The surface this binder covers lies on a nucleotidyltransferase family protein and consists of a short strand bearing two tryptophans, the loops around it and a neighbouring helical patch. The binder is a nanobody, with binding loops CDR1, CDR2 and CDR3.

Target sequence: MPTGVVLAAGRGTRMGGPKAELVVDGERLMDRAVRLLAAAGCEPVCVIGRPEFSYPEVLVWWPDDLEAGLRTTLETALTLAVPAVTTTDDDPVAVMLVDQPGLTADGTRSVVAAWRPGRIAIGVIGGQRVHPVVMAARLWREAIAMAGPDEGARRFLATHPELVDEVEVPGDPADLDTPEDVARWSADRAQPPGPTQQV

Starting nanobody: EVQLVESGGGLVQAGGFLRLSCELRGSTLSRYLIAWFRQAPGKEREFVAGMLRATYYAEFVKGRFTISRDNAKSTVYLQMSSLKPEDTAIYFCARVLTWNPDTGQAKHVYWGRGTQVTVSS

Backbone model:
């Protein structure tokens, strides 16, 4: 079974606070990410978060330097959380951020199920790559070794296109980075079908 | 409802040994970080040992204590050997939800009732 990892430690500076605790569509973004990975068959699911976070039945790990960015959060996952729950470096690890509320359980399951040894599985919605990213713990460590401070696997994927299996999935690829993004997301979901003026 | 029940504490002479038990009731053991903490009179609780699949030990107990588990009995054990008077404390089993393994800091912790360990000289 793959290990699931939710990267939830971000400060959310442009959002004015941690994105992981935002409630969108009636659910915390962190809770949604955990639910998607669990429904995809990931066991266990680990959250890399902040010391004030908790989730029932899921261990939250936090990095020593909460200000250091995405690479440090991913490093914490791969040096502390993942070794605590996996048996080999060849075990698959599915990594998800919290900022894509339009991902679906069916899509997440398809990406996880598509993973094969030595390869990388990633979701695609309308030509845009989305989470999760699934690869062996060994490959994740290689990805971190070349990542900049606010990067995850992006450079590694770009340098190893022959390993990447893209999986077309349903959903909305939008990221939430600012309060304006949240407002736009909520407004789009709240509006009824187009007005009757088009008669 | 998840409950933690400690047992196995008692009085022992320095150099002796004890085995503490922590039974998890109301769920399966395999999904939880279960840890032992201890609290001496007038001191804060401190991490002793913890277990998920890997094991974690505080430096002051490394080589003397061993944590293990029996999934069939839903029980985590702390085997303590080479006990010293400074190991005297109430030992708490804990289910930890939020964890920093580098520092041993835990937050959002469900505590057991504790079991007393007293090491006489």
């Amino acid at each position: 079974m793959p290990t699931g990892v939710v990267l939830a430690a971000g400060r959310g500076t442009r959002m004015g606070g941690p994105k992981a605790e935002l409630v969108v569509d009636g659910e915390r973004l962190m809770d949604r990410a955990v639910r998607l990975l669990a429904a995809a068959g990931c066991e266990p699911v680990c959250v890399i978060g902040r010391p004030e976070f908790s989730y029932p039945e899921v261990l939250v790990w936090w990095p020593d330097d909460l200000e250091a960015g995405l690479r440090t959060t991913l490093e914490t996952a791969l040096t502390l959380a993942v070794p605590a729950v996996t048996t080999t470096d060849d075990d698959p690890v599915a990594v998800m951020l919290v900022d894509q509320p339009g991902l679906t359980a069916d899509g997440t399951r398809s990406v996880v199920a598509a993973w094969r040894p030595g390869r990388i599985a990633i979701g695609v919605i309308g030509g845009q790559r989305v989470h999760p990213v699934v690869m062996a713990a060994r490959l994740w460590r290689e990805a971190i070794a070349m990542a900049g401070p606010d990067e995850g696997a992006r450079r590694f994927l770009a340098t190893h296109p022959e390993l990447v299996d893209e999986v077309e999935v349903p959903g909305d690829p939008a990221d939430l980075d600012t309060p304006e993004d949240v407002a736009r997301w909520s407004a789009d979901r709240a509006q009824p079908p187009g007005p009757t003026q088009q008669v | 409802e998840v409950q933690l029940v400690e047992s196995g504490g008692g009085l022992v002479q320095a150099g002796g040994f004890l085995r503490l038990s922590c039974e998890l009731r109301g769920s399966t053991l395999s999904r939880y970080l279960i840890a032992w903490f201890r609290q001496a009179p007038g001191k804060e609780r401190e991490f002793v040992a913890g277990m998920l699949r890997a094991t974690y030990y505080a430096e002051f107990v490394k080589g003397r204590f061993t944590i293990s588990r029996d999934n069939a009995k839903s029980t985590v054990y702390l085997q303590m050997s080479s006990l010293k008077p400074e190991d005297t404390a109430i030992y708490f089993c804990a289910r930890v939800l939020t964890w920093n393994p580098d520092t041993g800091q835990a937050k959002h912790v469900y505590w057991g009732r504790g079991t007393q360990v007293t090491v006489s000289s």

All structures and outcomes here are computed, and none has been measured. Numbering runs sequentially along each chain, not by an antibody scheme, and residues are the binder's unless marked as the target's. Each trial mutates the best design so far, called the incumbent.

## Trial 1: R31S

R31 lies in CDR1, and its contacts are unknown because the starting design cannot be placed reliably on the target. Is the R31S variant worth pursuing?

Not for binding, which is predicted to be about the same, so the incumbent stays. The serine only grazes target E57, probably too little to matter.

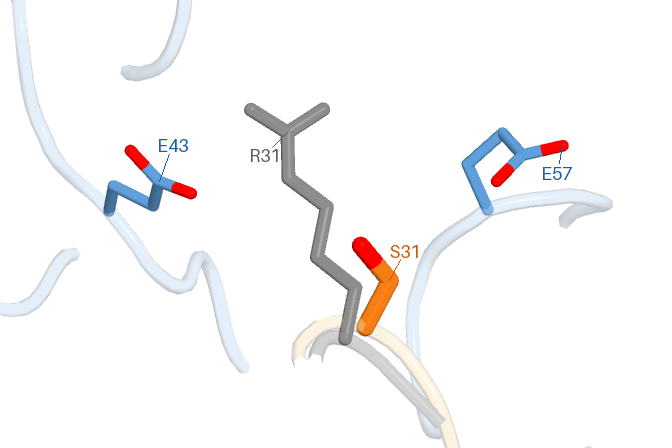
R31S near target E43 and E57, with the old side chain gray, the new one orange and target residues blue. Only one of the repeated predictions is pictured each time, with dashes for its possible hydrogen bonds; only those that persist from model to model count as bonds in the text.

## Trial 2: V109A

V109, in CDR3, likewise has no contacts that can be assigned. Is V109A an upgrade over the incumbent?

Yes, it is a predicted upgrade and is carried forward. The nanobody now takes a defined pose, although A109 makes no lasting contact with the target. The benefit may be indirect, perhaps through the shape of CDR3.

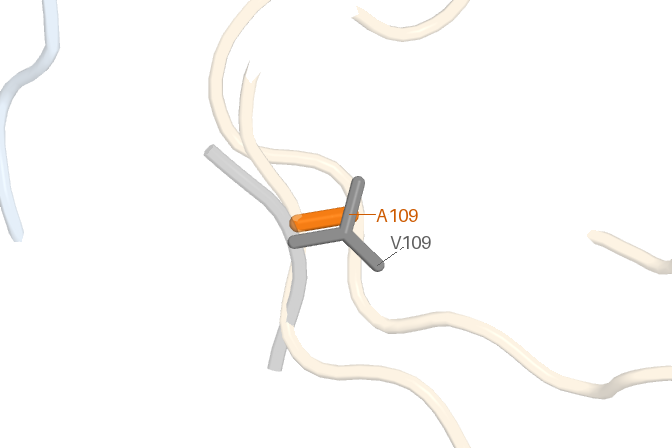
V109A, with no target residue close enough to draw.

## Trial 3: P101R

P101, in CDR3, rests against target W61 and L80. Does P101R leave binding intact?

No, it severely impairs predicted binding, and no reliable pose remains. A long, charged arginine is probably a poor substitute for a compact ring on this hydrophobic patch.

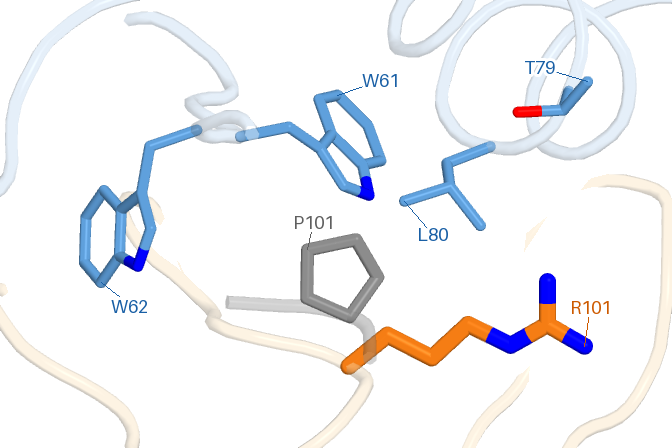
P101R with target W61, W62, T79 and L80.

## Trial 4: R53N

R53, in CDR2, makes a backbone-to-backbone hydrogen bond with target A84 and lies against target V85 and T87. Does the R53N variant bind more tightly or more loosely than the incumbent?

Far more loosely, by prediction, with no convincing placement. Asparagine offers the same backbone, so the loss likely reflects the packing that arginine's long side chain supplies.

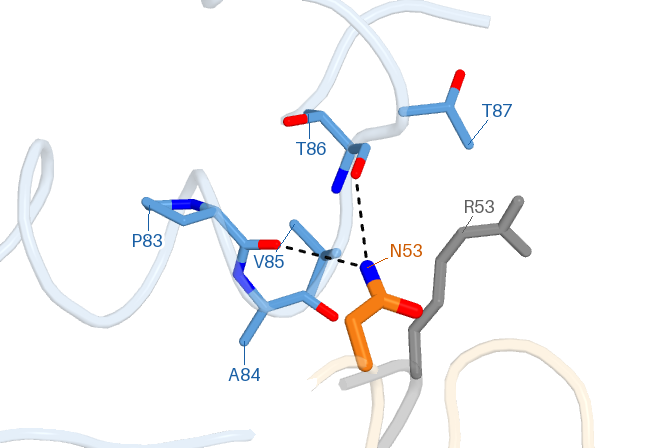
R53N beside target residues P83 through T87.

## Trial 5: V96G

V96, in CDR3, only brushes target L59. Does the V96G variant show enhanced affinity?

No, predicted affinity is greatly diminished, and the pose becomes uncertain. So faint a contact hardly explains this. Valine may instead brace the loop, which flexible glycine would do poorly.

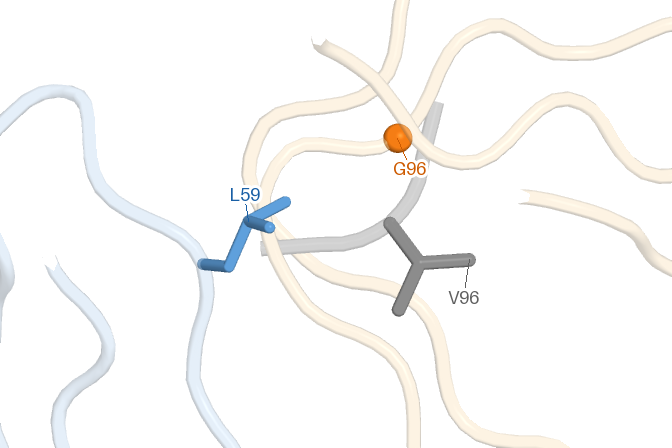
V96G with target L59.

## Trial 6: R31Y

In the incumbent, R31 presses against target E43 and forms a salt bridge with it. Is the R31Y variant worth pursuing?

Yes, it is predicted to bind better and becomes the incumbent. Y31 lies against target E43 and P44. Its broad ring plausibly repays the lost salt bridge with packing that the serine tried earlier cannot offer.

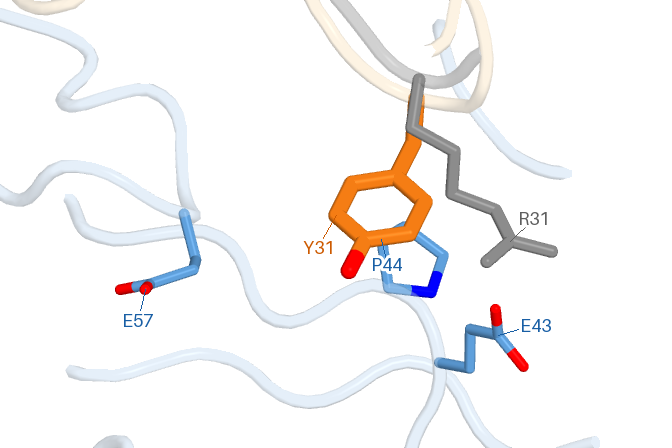
R31Y with target E43, P44 and E57.

## Trial 7: A54K

The backbone of A54, in CDR2, hydrogen-bonds to that of target A84. Is A54K an upgrade for binding?

No, it is a sideways move in the prediction and is not kept. K54 contacts target P83 in place of the backbone bond, and the gain and loss may roughly cancel.

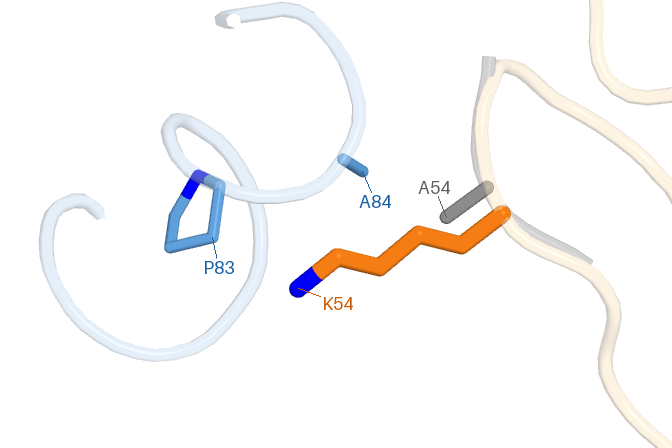
A54K with target P83 and A84.

## Trial 8: V96M

V96 still makes only glancing contact with target L59. Does V96M leave binding intact?

No, modelled binding suffers badly, and the nanobody has no dependable pose. Since both a smaller and a longer residue fail, valine's short, branched shape may be what supports CDR3.

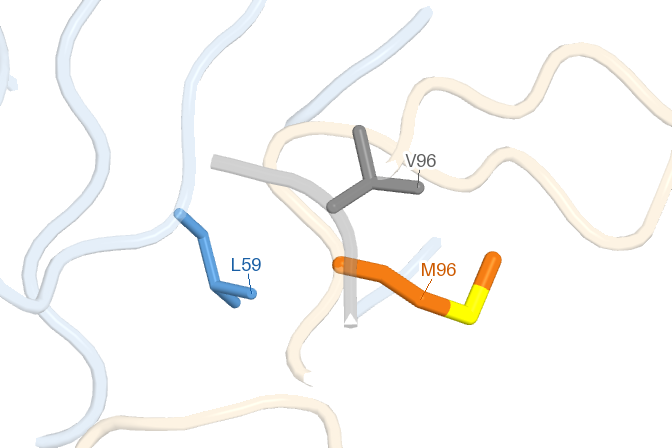
V96M with target L59.

## Trial 9: L33I

L33, in CDR1, sits against target L59. Does the L33I variant bind more tightly or more loosely than the incumbent?

Much more loosely, according to the prediction, which finds no trustworthy pose. Isoleucine is equally large but branches nearer the backbone, suggesting that shape matters here beyond hydrophobicity.

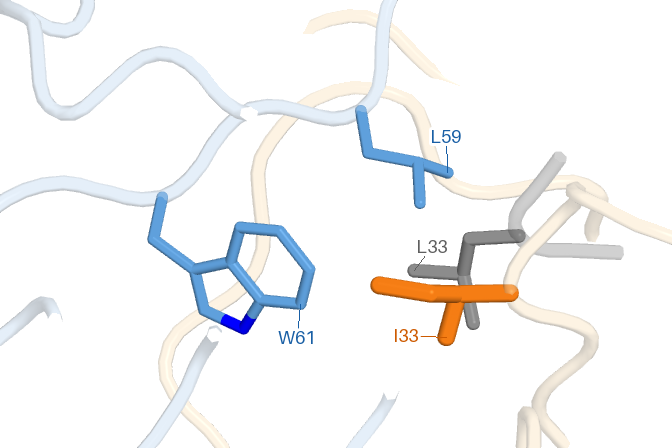
L33I with target L59 and W61.

## Trial 10: N100M

N100, in CDR3, leans on target W62 and hydrogen-bonds to target D64. Does N100M enhance affinity?

No, computed affinity falls sharply, and the variant cannot be placed with confidence. Methionine's side chain cannot donate a hydrogen bond to the aspartate, which may account for part of the loss.

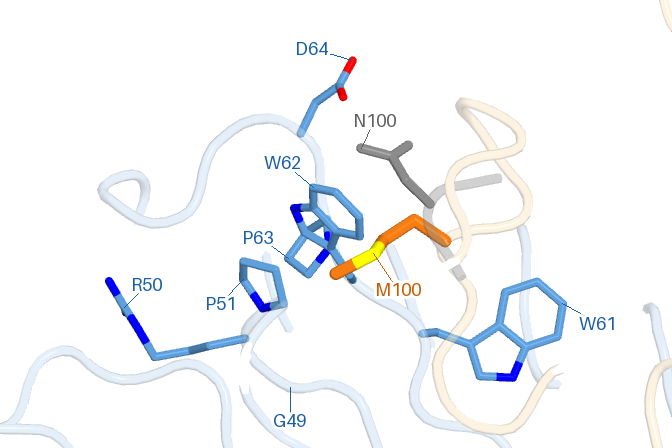
The N100M variant laid onto the earlier design's pose, with target residues including W61, W62 and D64.

## Trial 11: T103S

T103, in CDR3, just reaches target D64. Is the T103S variant worth pursuing?

Yes, it is expected to bind better and is carried forward. S103 has no persistent target contact, and A54 loses its backbone bond to target A84. The contacts do not explain this gain.

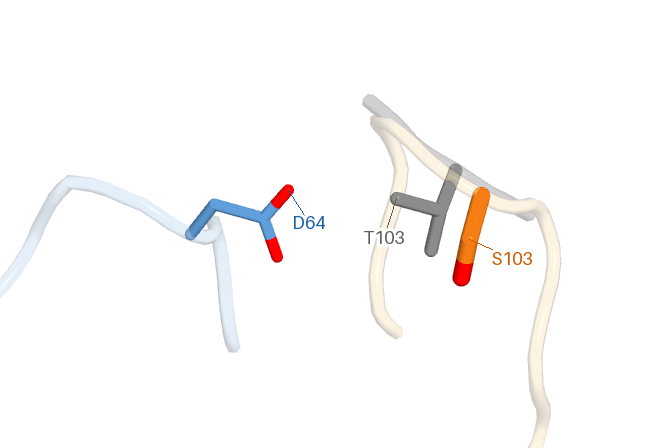
T103S with target D64.

## Trial 12: P101N

P101 now nestles against target W61, P63 and L80. Is P101N an upgrade over the incumbent?

No, it is a steep predicted downgrade. N101 still meets target W61 and L80, but not P63. Elsewhere, Y32 stops packing against target E57, D102 stops packing against target D64, and H108 loses its hydrogen bond to the backbone of target P51. Together with P101R, this suggests that proline's rigid, nonpolar ring helps seat the wider interface.

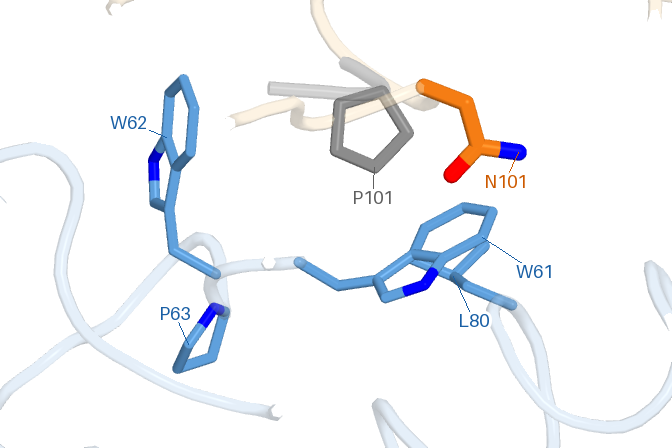
P101N with target W61, W62, P63 and L80.

## Trial 13: Y56F

Y56, in CDR2, skims target W61, L80 and A84. Does Y56F leave binding intact?

Yes, and predicted binding improves, so the mutation is kept. F56 settles against target A84, L52 gains contact with target V85, and A54 both packs against target A84 and regains its backbone bond there. Removing the hydroxyl probably lets CDR2 fit this nonpolar patch more closely.

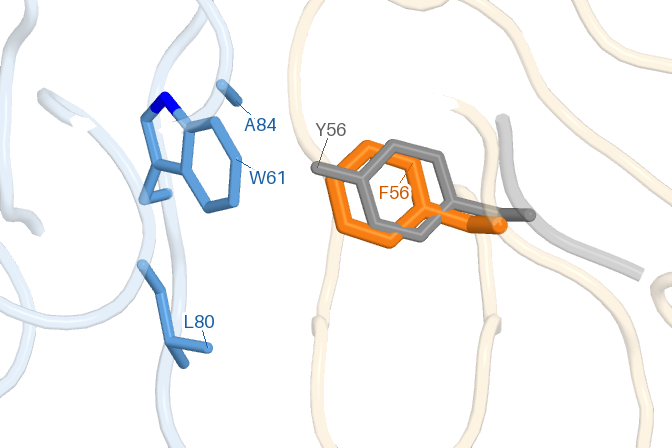
Y56F with target W61, L80 and A84.

## Trial 14: L33I

With T103S+Y56F now in place, L33 still rests on target L59. Does L33I make this incumbent bind more tightly or more loosely?

Again the prediction is far looser binding, without a settled pose. The repeat strengthens the inference that this position needs leucine's particular shape.

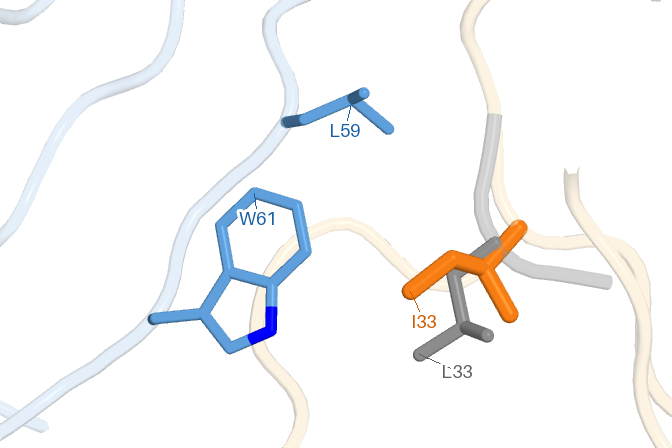
L33I beside target L59 and W61.

## Trial 15: R95I

R95, in CDR3, hydrogen-bonds to the backbone of target P56. Does the R95I variant show enhanced affinity?

No, modelled affinity is much diminished, and no credible pose emerges. Isoleucine has neither arginine's reach nor its side-chain donors, so an anchor is probably lost.

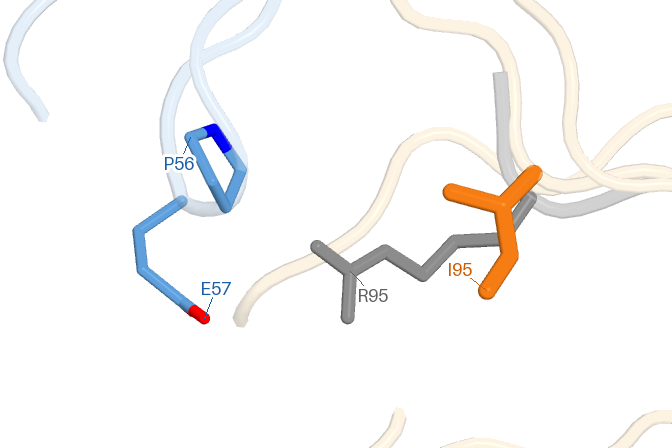
The R95I variant laid onto the earlier design's pose, with target P56 and E57.

## Trial 16: D102R

D102, in CDR3, touches target D64 and hydrogen-bonds to its backbone, bringing negative charges close together. Is the D102R variant worth pursuing?

No, it is predicted to bind worse. R102 still touches target D64 but lacks the hydrogen bond, and L52 loses its packing against target A84. Aspartate's fit seems to be worth more than relief from the repulsion.

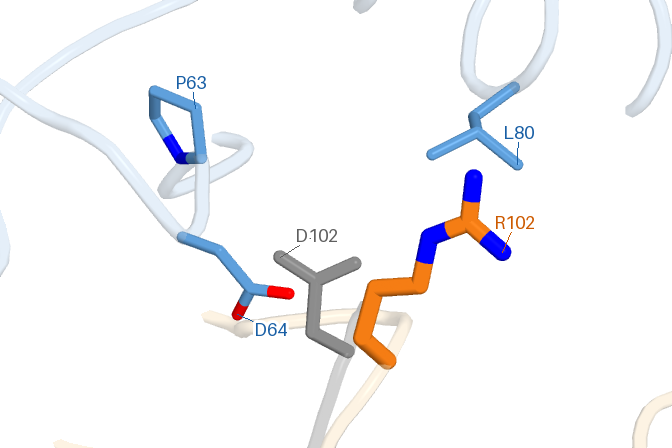
D102R with target P63, D64 and L80.

## Trial 17: N100R

N100 lies against target W62 and hydrogen-bonds both to that residue's backbone and to target D64. Is N100R an upgrade for binding?

No, it is a large computed downgrade. R100 keeps the contacts with target W62 and forms a salt bridge with target D64. However, W99 loses its packing against target W61 and its backbone bond with target W62, while P101 parts from target L80. As with methionine, a longer side chain may push the loop out of place.

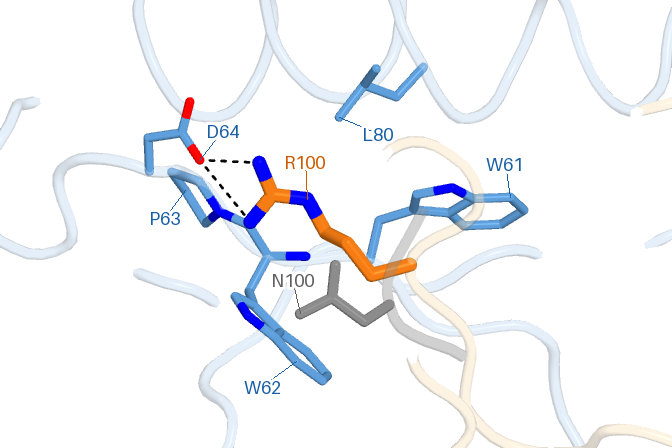
N100R, with the old binder laid onto the new pose, beside target W61 through D64 and L80.

## What this target wants from a binder

The best design overall comes from trial 13 and carries R31Y+Y56F+T103S+V109A. It is predicted to bind far better than the start, with a confidently modelled interface.

Final nanobody: EVQLVESGGGLVQAGGFLRLSCELRGSTLSYYLIAWFRQAPGKEREFVAGMLRATFYAEFVKGRFTISRDNAKSTVYLQMSSLKPEDTAIYFCARVLTWNPDSGQAKHAYWGRGTQVTVSS

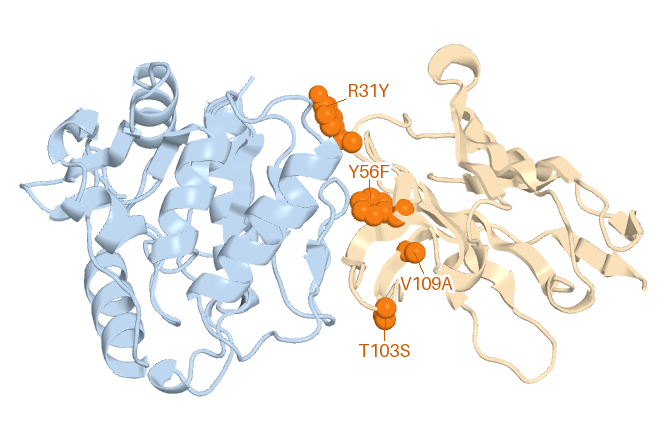
The final complex, with the target pale blue, the binder pale orange and side chains that differ from the start as orange spheres.

The predictions favor a CDR3 that pairs with the target's strand, the backbone of L97 bonding to target V60 and that of W99 to target V60 and W62. Around this core they favor arginine at 95 to reach the backbone of target P56, a short, polar asparagine at 100 and aspartate at 102 for target D64, and a rigid proline at 101 against target W61 and L80. Valine at 96, serine at 103 and alanine at 109 are preferred despite little or no target contact.

In CDR1, they favor an aromatic ring at 31 over target E43 and P44, and leucine at 33 against target L59. In CDR2, they favor a long arginine at 53 along target V85 through T87, and a nonpolar phenylalanine at 56 on target A84.

They argue against lengthening residue 100, replacing P101, reshaping L33 or V96, and shortening R53 or R95. They also discourage placing arginine at 100 or 102 to match the charge of target D64, since both mutations cost existing hydrogen bonding and packing.